# Antibody replacements against a Tn5 transposase dimerisation domain

The target is a transposase Tn5 dimerisation domain-containing protein from Flavobacteriaceae.

Target sequence (residues written without a prefix): MEVVIKLFLMRFAYAEPELEISSKSCFTEEEEEFLEHQIEQLEGKTEKQKNPYKQKDLKRYVWVIARLGGWKGYESKRHPGITTLWIGLKYFKAAMEGWTISRNVSTR

Starting Fv (heavy chain H:, light chain L:, each numbered sequentially): VH: EVQLVQSGAEVKKPGSSVKVSCKASGYSSSLQVVHWVRQAPGQSLEWIGYIIASRGLTDYNQKFKNRATLTVDNPTNTAYMELSSLRSEDTAFYYCVNDKDGKQYWGQGTLVTVSS VL: DIQLTQSPSTLSASVGDRVTITCRASESTPDDDLNLLTWFQQKPGKAPKLLMYAEGFHQSGVPSRFSGSGSGTEFTLTISSLQPDDFATYYCQQLGGNDISFGQGTKVEVK

Predicted starting complex, target first:
């Protein structure tokens, strides 16, 4: 139930760009912190290769989820599809678990 | 329009391997997420796995994870599915599916026949 | 391991009929397992075509007479008024955790 709602909201956020949907609708503060780190790793050097959305905008983090699912970003004329987002969420959940473990070790 | 062209039909003996290719052609076609699905004649669809072309990351149906290998050659926009230790039950049409930008593009299918 | 069972396996119907196809999962799909149900249509000699995801999702270009509903272990695809183009085999698919599976199919054929 909740995953289906997240997929809907993420796709809807791109379909309605004039509306700013809060990132809190889909992500916790800890998850947003990890996603900010992922943005740095996914961005290229040119402006069109950078994430164009501001913090707390859901679209900013949907960009990450979609890229994890294989979406091409700036080269695509289409919004990320539901299956792309589903795959992205699957890898995000695995990566989030690993990052949480790594943070606990590094704070020693 | 994106067109996926798969390699031709194959006849194999039990215990051998098969490698099916799937090439994206047409205008600006590139592979994004490539799924492989099979269908035995008159039977249901069966998912084998997928590969994320840009990352080389794969996920497999548990049934196939020890026998199937999915790869992509990005310069040629070609995906490959290799299935080893073939059995008669593996006789099926094998399809590649490029899941790109919210749309699914299907190959024409490749018949693999496994007979002793 | 989630197994999907469709019913009926074969359905005879006439143009204009309301058609309902059921897909039942062998176990409930937990919220944290990324479970997503999908419906496909396949005509003889053709590759399958994606119709819709879960309740409230459908692909662009899919006629409004197709609707989906359900939750937990039971899902339905309904065609409100069957058209000649709708005689085909329908499959449900579940994308879940470590398992992607298809139902065995429901053939909708002319009465």
């Amino acid at each position: 139930m909740e995953v289906v709602i997240k997929l809907f909201l993420m796709r809807f956020a791109y379909a309605e760009p004039e509306l700013e949907i809060s990132s809190k609708s889909c992500f916790t503060e800890e998850e947003e912190e990890f996603l900010e780190h992922q943005i740095e790793q996914l961005e290229g050097k040119t402006e069109k290769q950078k994430n164009p959305y501001k913090q707390k905008d859901l679209k900013r983090y949907v960009w990450v989820i979609a890229r994890l699912g294989g979406w091409k970003g700036y080269e695509s004329k289409r919004h990320p599809g539901i299956t792309t987002l589903w795959i992205g969420l699957k890898y995000f959940k695995a990566a989030m678990e690993g990052w949480t473990i790594s943070r606990n070790v590094s704070t020693r | 329009e994106v067109q996926l062209v798969q390699s031709g039909a194959e006849v194999k003996k039990p215990g051998s391997s098969v490698k099916v290719s799937c090439k994206a052609s047409g205008y600006s076609s590139s592979l994004q997420v490539v799924h492989w699905v099979r269908q035995a004649p008159g039977q249901s669809l069966e998912w084998i796995g997928y590969i994320i072309a840009s990352r080389g990351l794969t996920d497999y149906n548990q049934k196939f994870k020890n026998r199937a290998t999915l790869t992509v050659d990005n310069p040629t926009n070609t995906a490959y599915m290799e299935l080893s230790s073939l059995r008669s039950e593996d006789t099926a049409f094998y399809y590649c599916v490029n899941d790109k930008d919210g749309k699914q593009y299907w190959g024409q299918g490749t018949l693999v026949t496994v007979s002793s | 391991d989630i197994q999907l069972t469709q019913s009926p396996s074969t359905l005879s119907a006439s143009v204009g009929d309301r058609v309902t196809i059921t897909c039942r999962a062998s176990e409930s799909t937990p919220d944290d397992d990324l479970n997503l149900l999908t419906w496909f249509q396949q005509k003889p000699g053709k590759a399958p075509k994606l119709l819709m995801y879960a309740e409230g999702f459908h692909q662009s270009g899919v006629p409004s007479r197709f609707s989906g509903s359900g939750s937990g272990t039971e899902f339905t695809l309904t065609i409100s008024s069957l058209q000649p183009d709708d005689f085909a085999t329908y499959y449900c698919q579940q994308l879940g955790g470590n398992d992607i599976s298809f139902g065995q199919g429901t053939k909708v054929e002319v009465k």

All structures and binding changes here come from computer prediction, and none is a laboratory measurement.

## 1. L:Leu34Thr

This CDR-L1 replacement reduces predicted binding, so the starting design remains the reference. The leucine lies against Val3, Trp86, Leu89, Lys90 and Lys93. Threonine keeps the backbone hydrogen bond to Trp86 but packs only on Val3. It is probably too short to cover this helical surface, and a new salt bridge from L:Asp33 to Lys93 does not compensate.

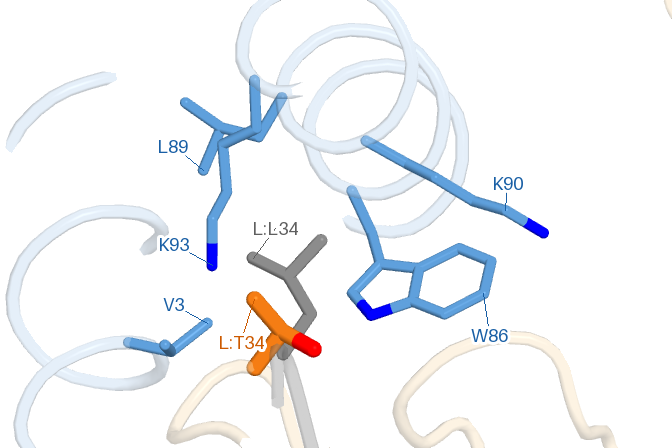
L:Leu34Thr beside Val3, Trp86, Leu89, Lys90 and Lys93, with the old side chain gray, the new one orange and target residues blue. Here and below, any dashes link polar atoms that lie close in one sampled model; the text counts only contacts that most of the models share.

## 2. H:Val33Trp and L:Leu36Met

The predicted effect of this pair is strongly negative. In the reference, H:Val33 (CDR-H1) touches Ile87, and L:Leu36 (CDR-L1) rests on Leu7 and Trp86. The mutant cannot be placed reliably on the target. Crowding by the much larger tryptophan is plausible, but either replacement could be responsible.

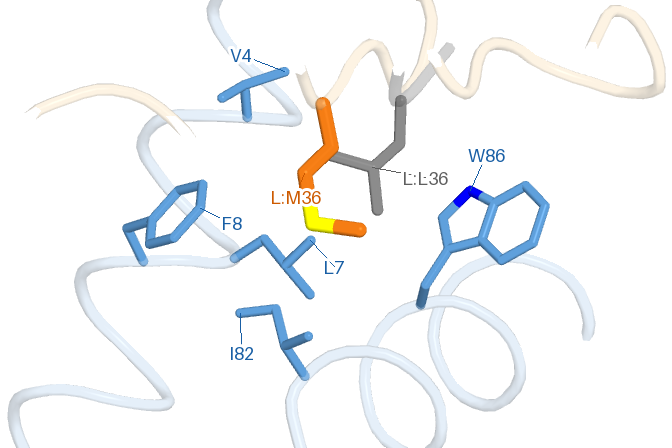
L:Leu36Met with Leu7, Phe8, Ile82 and Trp86.

## 3. L:Gly97Arg

With this CDR-L3 replacement, predicted binding is improved, and the mutant becomes the reference. Glycine only grazes Lys90, while arginine reaches lightly toward Trp86, Lys90, Ala94 and Glu97. Elsewhere, L:Asp33 gains a salt bridge to Lys93, and L:Leu34 loses its packing on Val3 and Trp86. A positive charge near the target's Glu97 may help, although such faint contacts leave the reason uncertain.

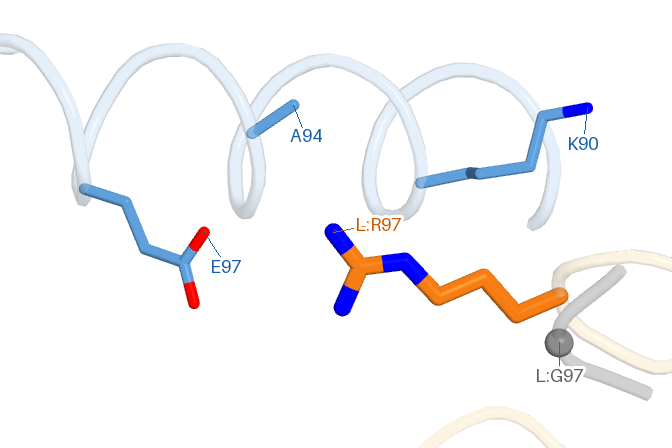
L:Gly97Arg near target residues Lys90, Ala94 and Glu97.

## 4. H:Asp101Ser and L:Leu95Ile

This mutant is far inferior by the score. In CDR-H3, serine stays against Arg78 but lacks the aspartate's charge and its hydrogen bond to Ser76. In CDR-L3, isoleucine touches Trp86 as leucine does. The L:Leu36 contact with Leu7 and the L:Tyr53 hydrogen bond to Thr83 also disappear. This pair alone cannot show which replacement matters more.

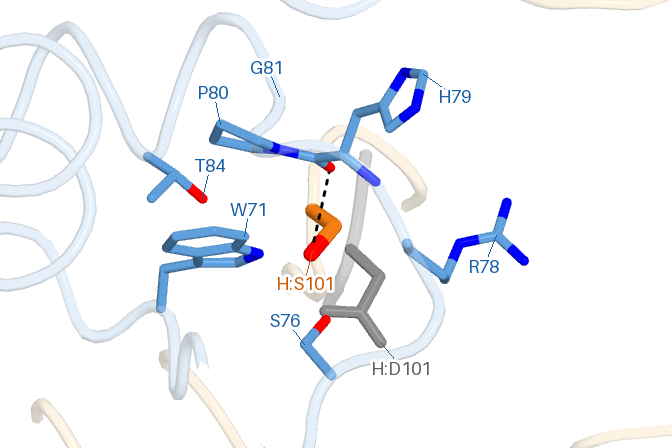
H:Asp101Ser beside Trp71, Ser76 and Arg78.

## 5. H:Ile52Met and L:Asp33Phe

Together these reduce predicted binding. Methionine in CDR-H2 keeps the contact with Tyr91 and adds Gly69 and Gly70. Phenylalanine in CDR-L1 spreads over Trp86, Leu89, Lys90 and Lys93, but gives up the salt bridge to Lys93, and L:Leu34 loses touch with that lysine. The extra nonpolar contact may be a poor trade for the charge pair, though the methionine could also contribute.

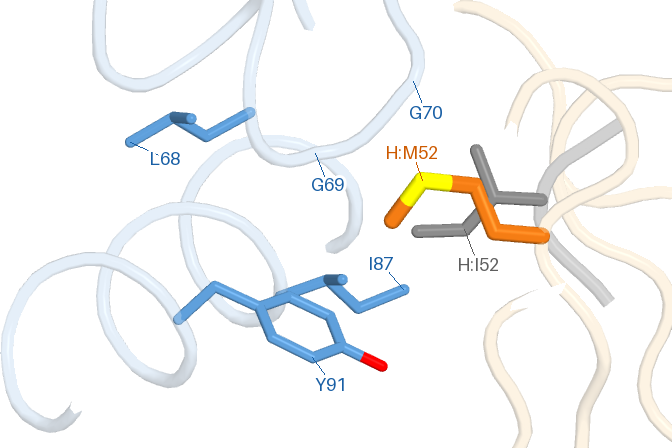
H:Ile52Met with Gly69, Gly70, Ile87 and Tyr91.

## 6. H:Asp101Trp

The predicted effect is negative. Tryptophan still lies against Arg78, but the hydrogen bond to Ser76 is gone. H:Lys103 is no longer close to Arg78, which should ease repulsion but brings no net gain. A small acidic residue seems to suit this basic target loop better than a large neutral ring.

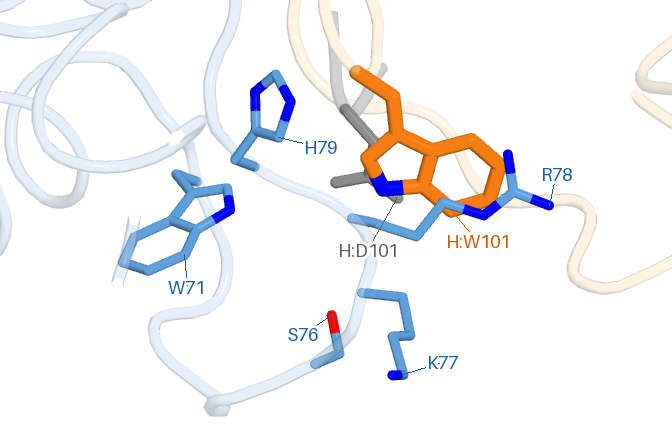
H:Asp101Trp near Trp71, Ser76, Arg78 and His79.

## 7. L:Glu55Leu

Predicted binding is essentially unchanged, and the reference keeps its glutamate. That CDR-L2 residue touches Met1 at the target's N-terminus, whereas leucine makes no consistent contact. The interaction appears to contribute little.

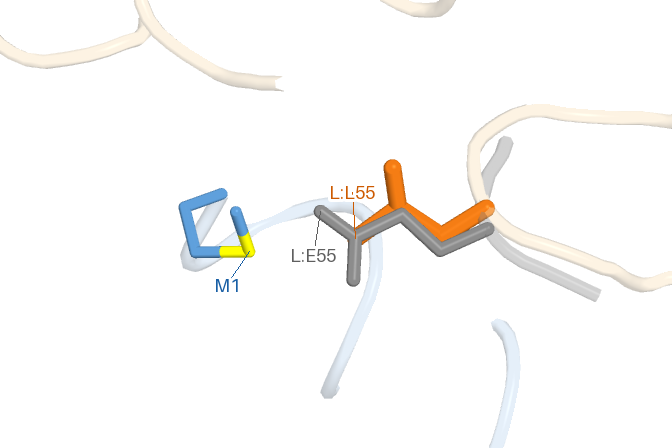
L:Glu55Leu and Met1.

## 8. H:Ile52His and L:Leu34Tyr

Here predicted binding is sharply reduced. Histidine touches Gly69 and Ile87 in addition to Tyr91. Tyrosine retains the backbone bond to Trp86 and the contact with Lys93, but leaves Leu89 and Lys90. Three polar links also go: H:Gln32 to Thr84, H:Tyr50 to Lys90 and L:Asp33 to Lys93. A rigid ring may follow the helix less well than leucine, but its effect cannot be separated from the histidine's.

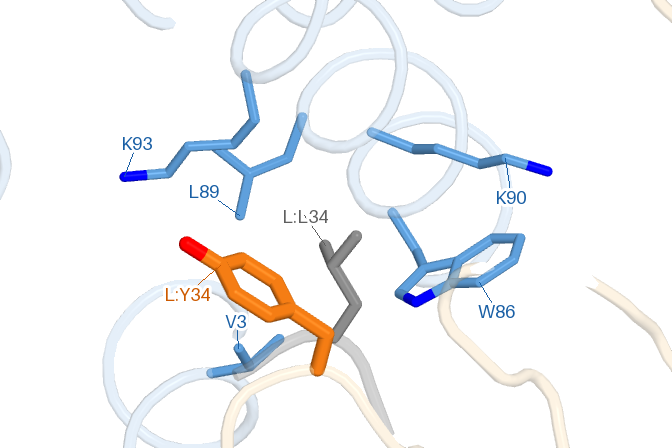
L:Leu34Tyr against Trp86, Leu89, Lys90 and Lys93.

## 9. L:Leu95Ile

On its own, this replacement has a strongly negative predicted effect. Both isomers touch Trp86, and the only interaction lost is the hydrogen bond from H:Tyr50 to Tyr91, which hardly explains so large a drop. Isoleucine branches closer to the backbone and may fit poorly here. This replacement could therefore account for much of the loss in mutant 4.

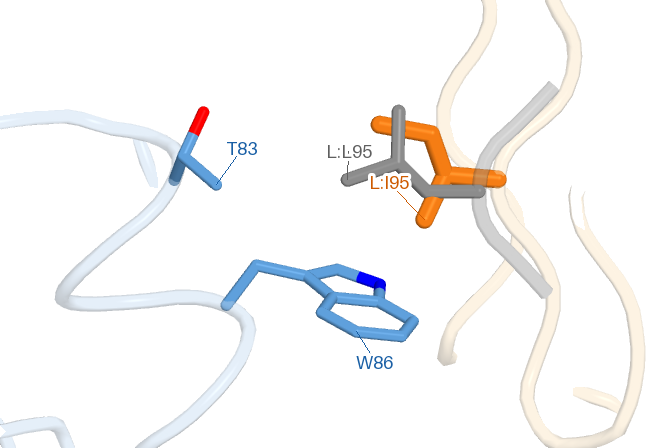
L:Leu95Ile beside Thr83 and Trp86.

## 10. L:Leu34Asn and L:Leu95Phe

The double mutant is inferior by the score. Asparagine keeps the backbone bond to Trp86 and touches Val3, but abandons Leu89, Lys90 and Lys93. Phenylalanine reaches Thr83 as well as Trp86. L:Leu36 shifts from Leu7 to Ile82, L:Phe57 leaves Val4, and H:Tyr50 loses its bond to Tyr91. The thinner packing at L:34 resembles mutant 1 and may be part of the cause.

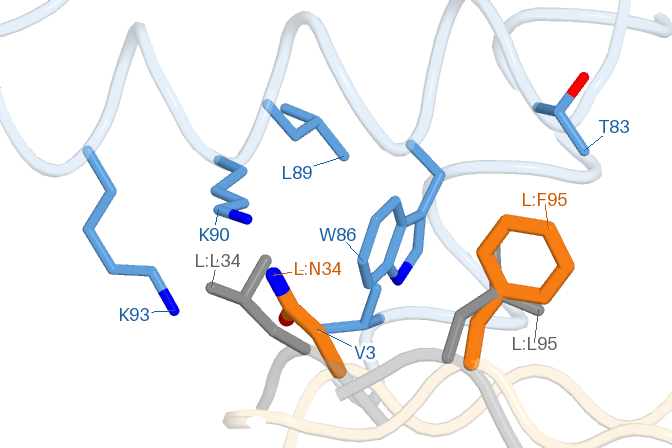
L:Leu34Asn and L:Leu95Phe with Val3, Thr83, Trp86, Leu89, Lys90 and Lys93.

## 11. H:Tyr50Gly and H:Ser54Ile

These CDR-H2 replacements greatly reduce predicted binding, and no dependable binding mode emerges. In the reference, H:Tyr50 sits on Ile87 and hydrogen-bonds to Lys90 and Tyr91, while H:Ser54 just brushes Gly70. Removing the well-connected ring is the likelier cause, although neither change is tested alone.

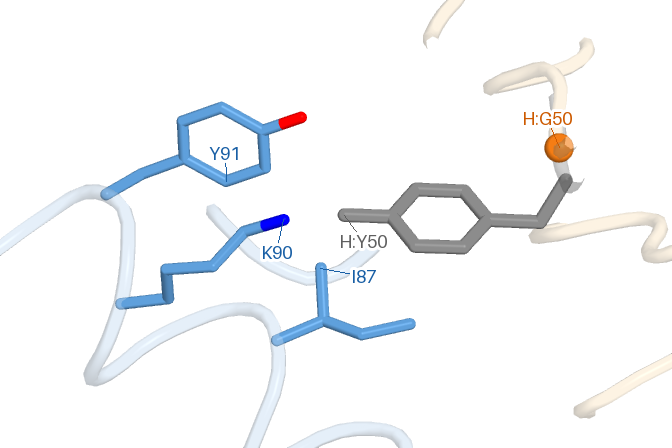
H:Tyr50Gly near Ile87, Lys90 and Tyr91, with the mutant laid onto the earlier design's pose.

## 12. H:Tyr50Trp and H:Ser54Tyr

The predicted effect is positive, and both replacements enter the reference. Tryptophan covers Trp86, Ile87, Lys90 and Tyr91, keeping the hydrogen bond to Tyr91 but not the one to Lys90. The new tyrosine lies against Gly70 and Lys72 and bonds to the Arg67 backbone. L:Leu34 also regains its packing on Trp86. Each ring combines broad contact with a hydrogen bond, so either or both could explain the gain.

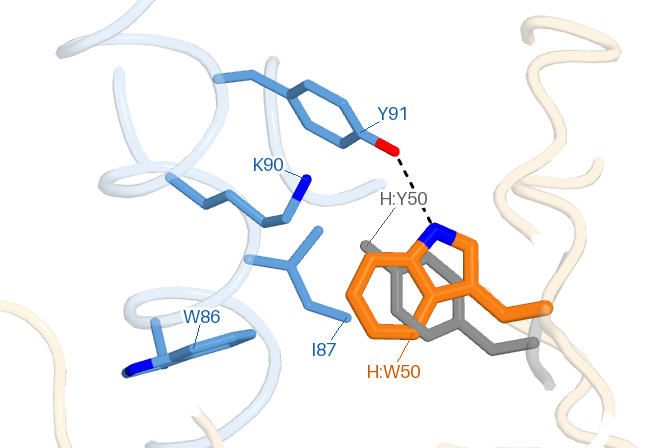
H:Tyr50Trp against Trp86, Ile87, Lys90 and Tyr91.

## 13. H:Val33Ser and L:Tyr53Trp

This mutant is superior by the score and takes over as the reference. Serine only skims Gly69 and Ile87, where valine rests on Ile87. At framework position L:53, tryptophan stays on Ile82 but drops the hydrogen bond to Thr83. H:Ile52 gains contact with Gly69, while H:Trp50 loses its packing on Tyr91. These contacts offer no clear explanation, and neither replacement can be credited separately.

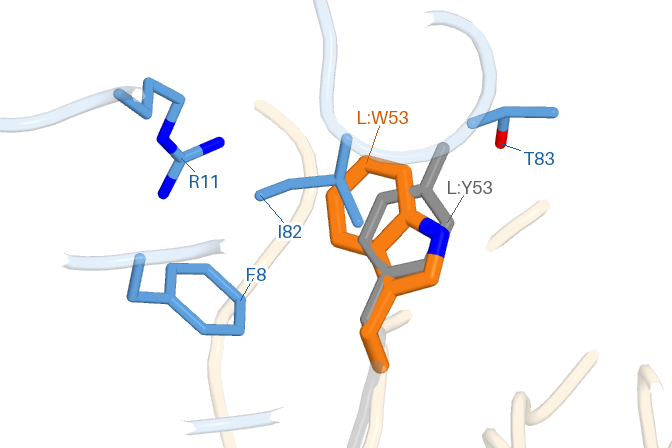
L:Tyr53Trp with Phe8, Arg11, Ile82 and Thr83.

## 14. H:Asp101Trp

In the updated reference, this replacement reduces predicted binding greatly. This time tryptophan keeps both the Ser76 hydrogen bond and the Arg78 contact, so losing that bond cannot be the general explanation. H:His35 and H:Asp99 gain contacts around Thr83, but L:Asp33 packing on Lys93 and L:Leu34 packing on Trp86 are lost. Every replacement tried at H:101 removes a negative charge beside Arg78, which may be the common problem.

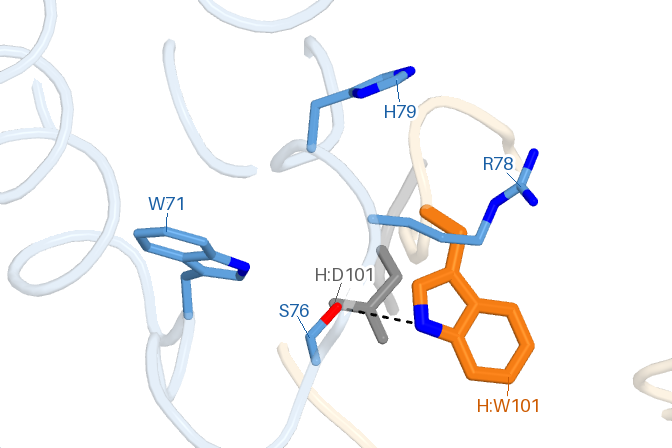
H:Asp101Trp beside Trp71, Ser76, Arg78 and His79.

## 15. L:Leu95Tyr and L:Gly96Ile

Changing these CDR-L3 neighbors has a negative predicted effect. Tyrosine touches Trp86 as leucine does, and isoleucine, like glycine, hardly reaches it. Contacts with Phe8 and Tyr91 appear elsewhere, H:Gln32 leaves Trp71, and L:Leu36 replaces L:Ala54 on Val4. The added bulk finds no new partner of its own and may strain the loop, though the contacts do not settle this.

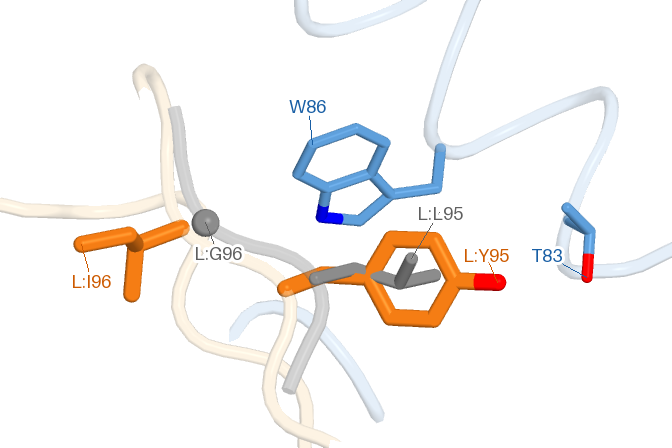
L:Leu95Tyr and L:Gly96Ile near Thr83 and Trp86.

## 16. H:Leu57Ala

Predicted binding is about the same, so the reference retains leucine. Alanine in CDR-H2 still reaches Tyr91, which gains packing from H:Trp50 and a hydrogen bond from the H:Thr58 backbone. H:Arg55 also settles against Leu68, while contacts with Trp71 and Lys72 are lost. A long side chain seems unnecessary here, perhaps because neighbors compensate.

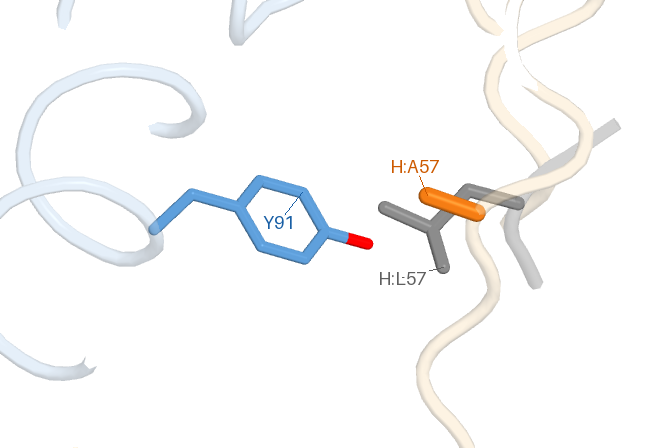
H:Leu57Ala and Tyr91.

## 17. H:Asp59Gln and L:Ala54Phe

By the score, this pair is much inferior. Glutamine in CDR-H2 turns the salt bridge with Lys90 into a hydrogen bond. Phenylalanine in CDR-L2 touches only Val4, as alanine already does. Packing by H:Gln32 on Trp71 and by L:Asp33 on Lys93 disappears. The lost charge, the added bulk or both may be responsible.

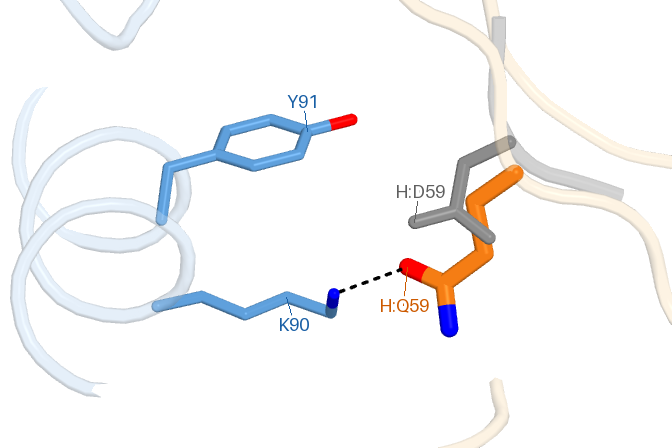
H:Asp59Gln with Lys90 and Tyr91.

## 18. L:Leu34Glu

Predicted binding is severely reduced. Leucine's backbone bond to Trp86 and its packing on Trp86, Leu89, Lys90 and Lys93 all vanish, and glutamate finds no lasting partner. The antibody shifts on the target, losing the L:Asp33 salt bridge and the H:Asp101 bond to Ser76. Despite the two lysines, this patch seems to need a nonpolar residue, probably because it presents their hydrocarbon stems alongside Trp86 and Leu89.

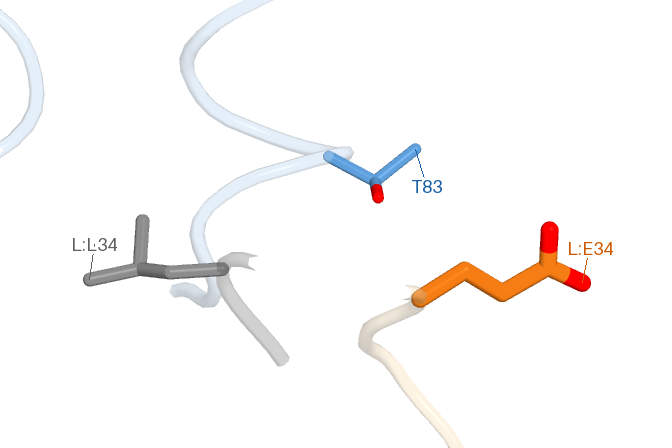
L:Leu34Glu with Thr83, showing the old binder laid onto the new pose.

## What the predictions favor

The best design is mutant 13, which carries H:Val33Ser, H:Tyr50Trp, H:Ser54Tyr, L:Tyr53Trp and L:Gly97Arg. It is far superior to the start by the score, and its interface is predicted with confidence.

Final sequence: VH: EVQLVQSGAEVKKPGSSVKVSCKASGYSSSLQSVHWVRQAPGQSLEWIGWIIAYRGLTDYNQKFKNRATLTVDNPTNTAYMELSSLRSEDTAFYYCVNDKDGKQYWGQGTLVTVSS VL: DIQLTQSPSTLSASVGDRVTITCRASESTPDDDLNLLTWFQQKPGKAPKLLMWAEGFHQSGVPSRFSGSGSGTEFTLTISSLQPDDFATYYCQQLGRNDISFGQGTKVEVK

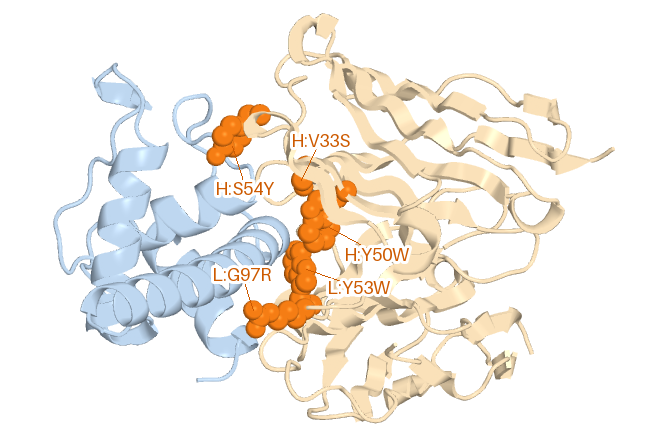
The final complex, with the target pale blue, the binder pale orange and side chains that differ from the start as orange spheres.

The predictions favor close nonpolar packing along the target helix from Ile82 to Lys93, especially around Trp86. Leucine is preferred at L:34 and L:95, each backed by single replacements. L:Leu36, L:Ala54 and L:Phe57 cover the nearby Val4, Leu7 and Phe8. Aromatics that can also hydrogen-bond suit H:50, on the main helix, and H:54, near Arg67 and Lys72. Serine at H:33 with tryptophan on Ile82 at L:53 is also favored, though both combinations are supported only as pairs.

Around this core, the modelled interface matches charges: H:Asp59 pairs with Lys90, L:Asp33 with Lys93, and H:Asp101 sits beside Arg78. In the final structure, L:Arg97 also forms a salt bridge with the target's Glu97. H:57 and L:55 appear more tolerant.

The predictions argue against polar or charged residues at L:34, isoleucine at L:95 and tryptophan at H:101. Paired replacements also suggest caution about removing the H:50 ring, neutralizing H:Asp59 or L:Asp33, and adding bulk at H:33 or L:54.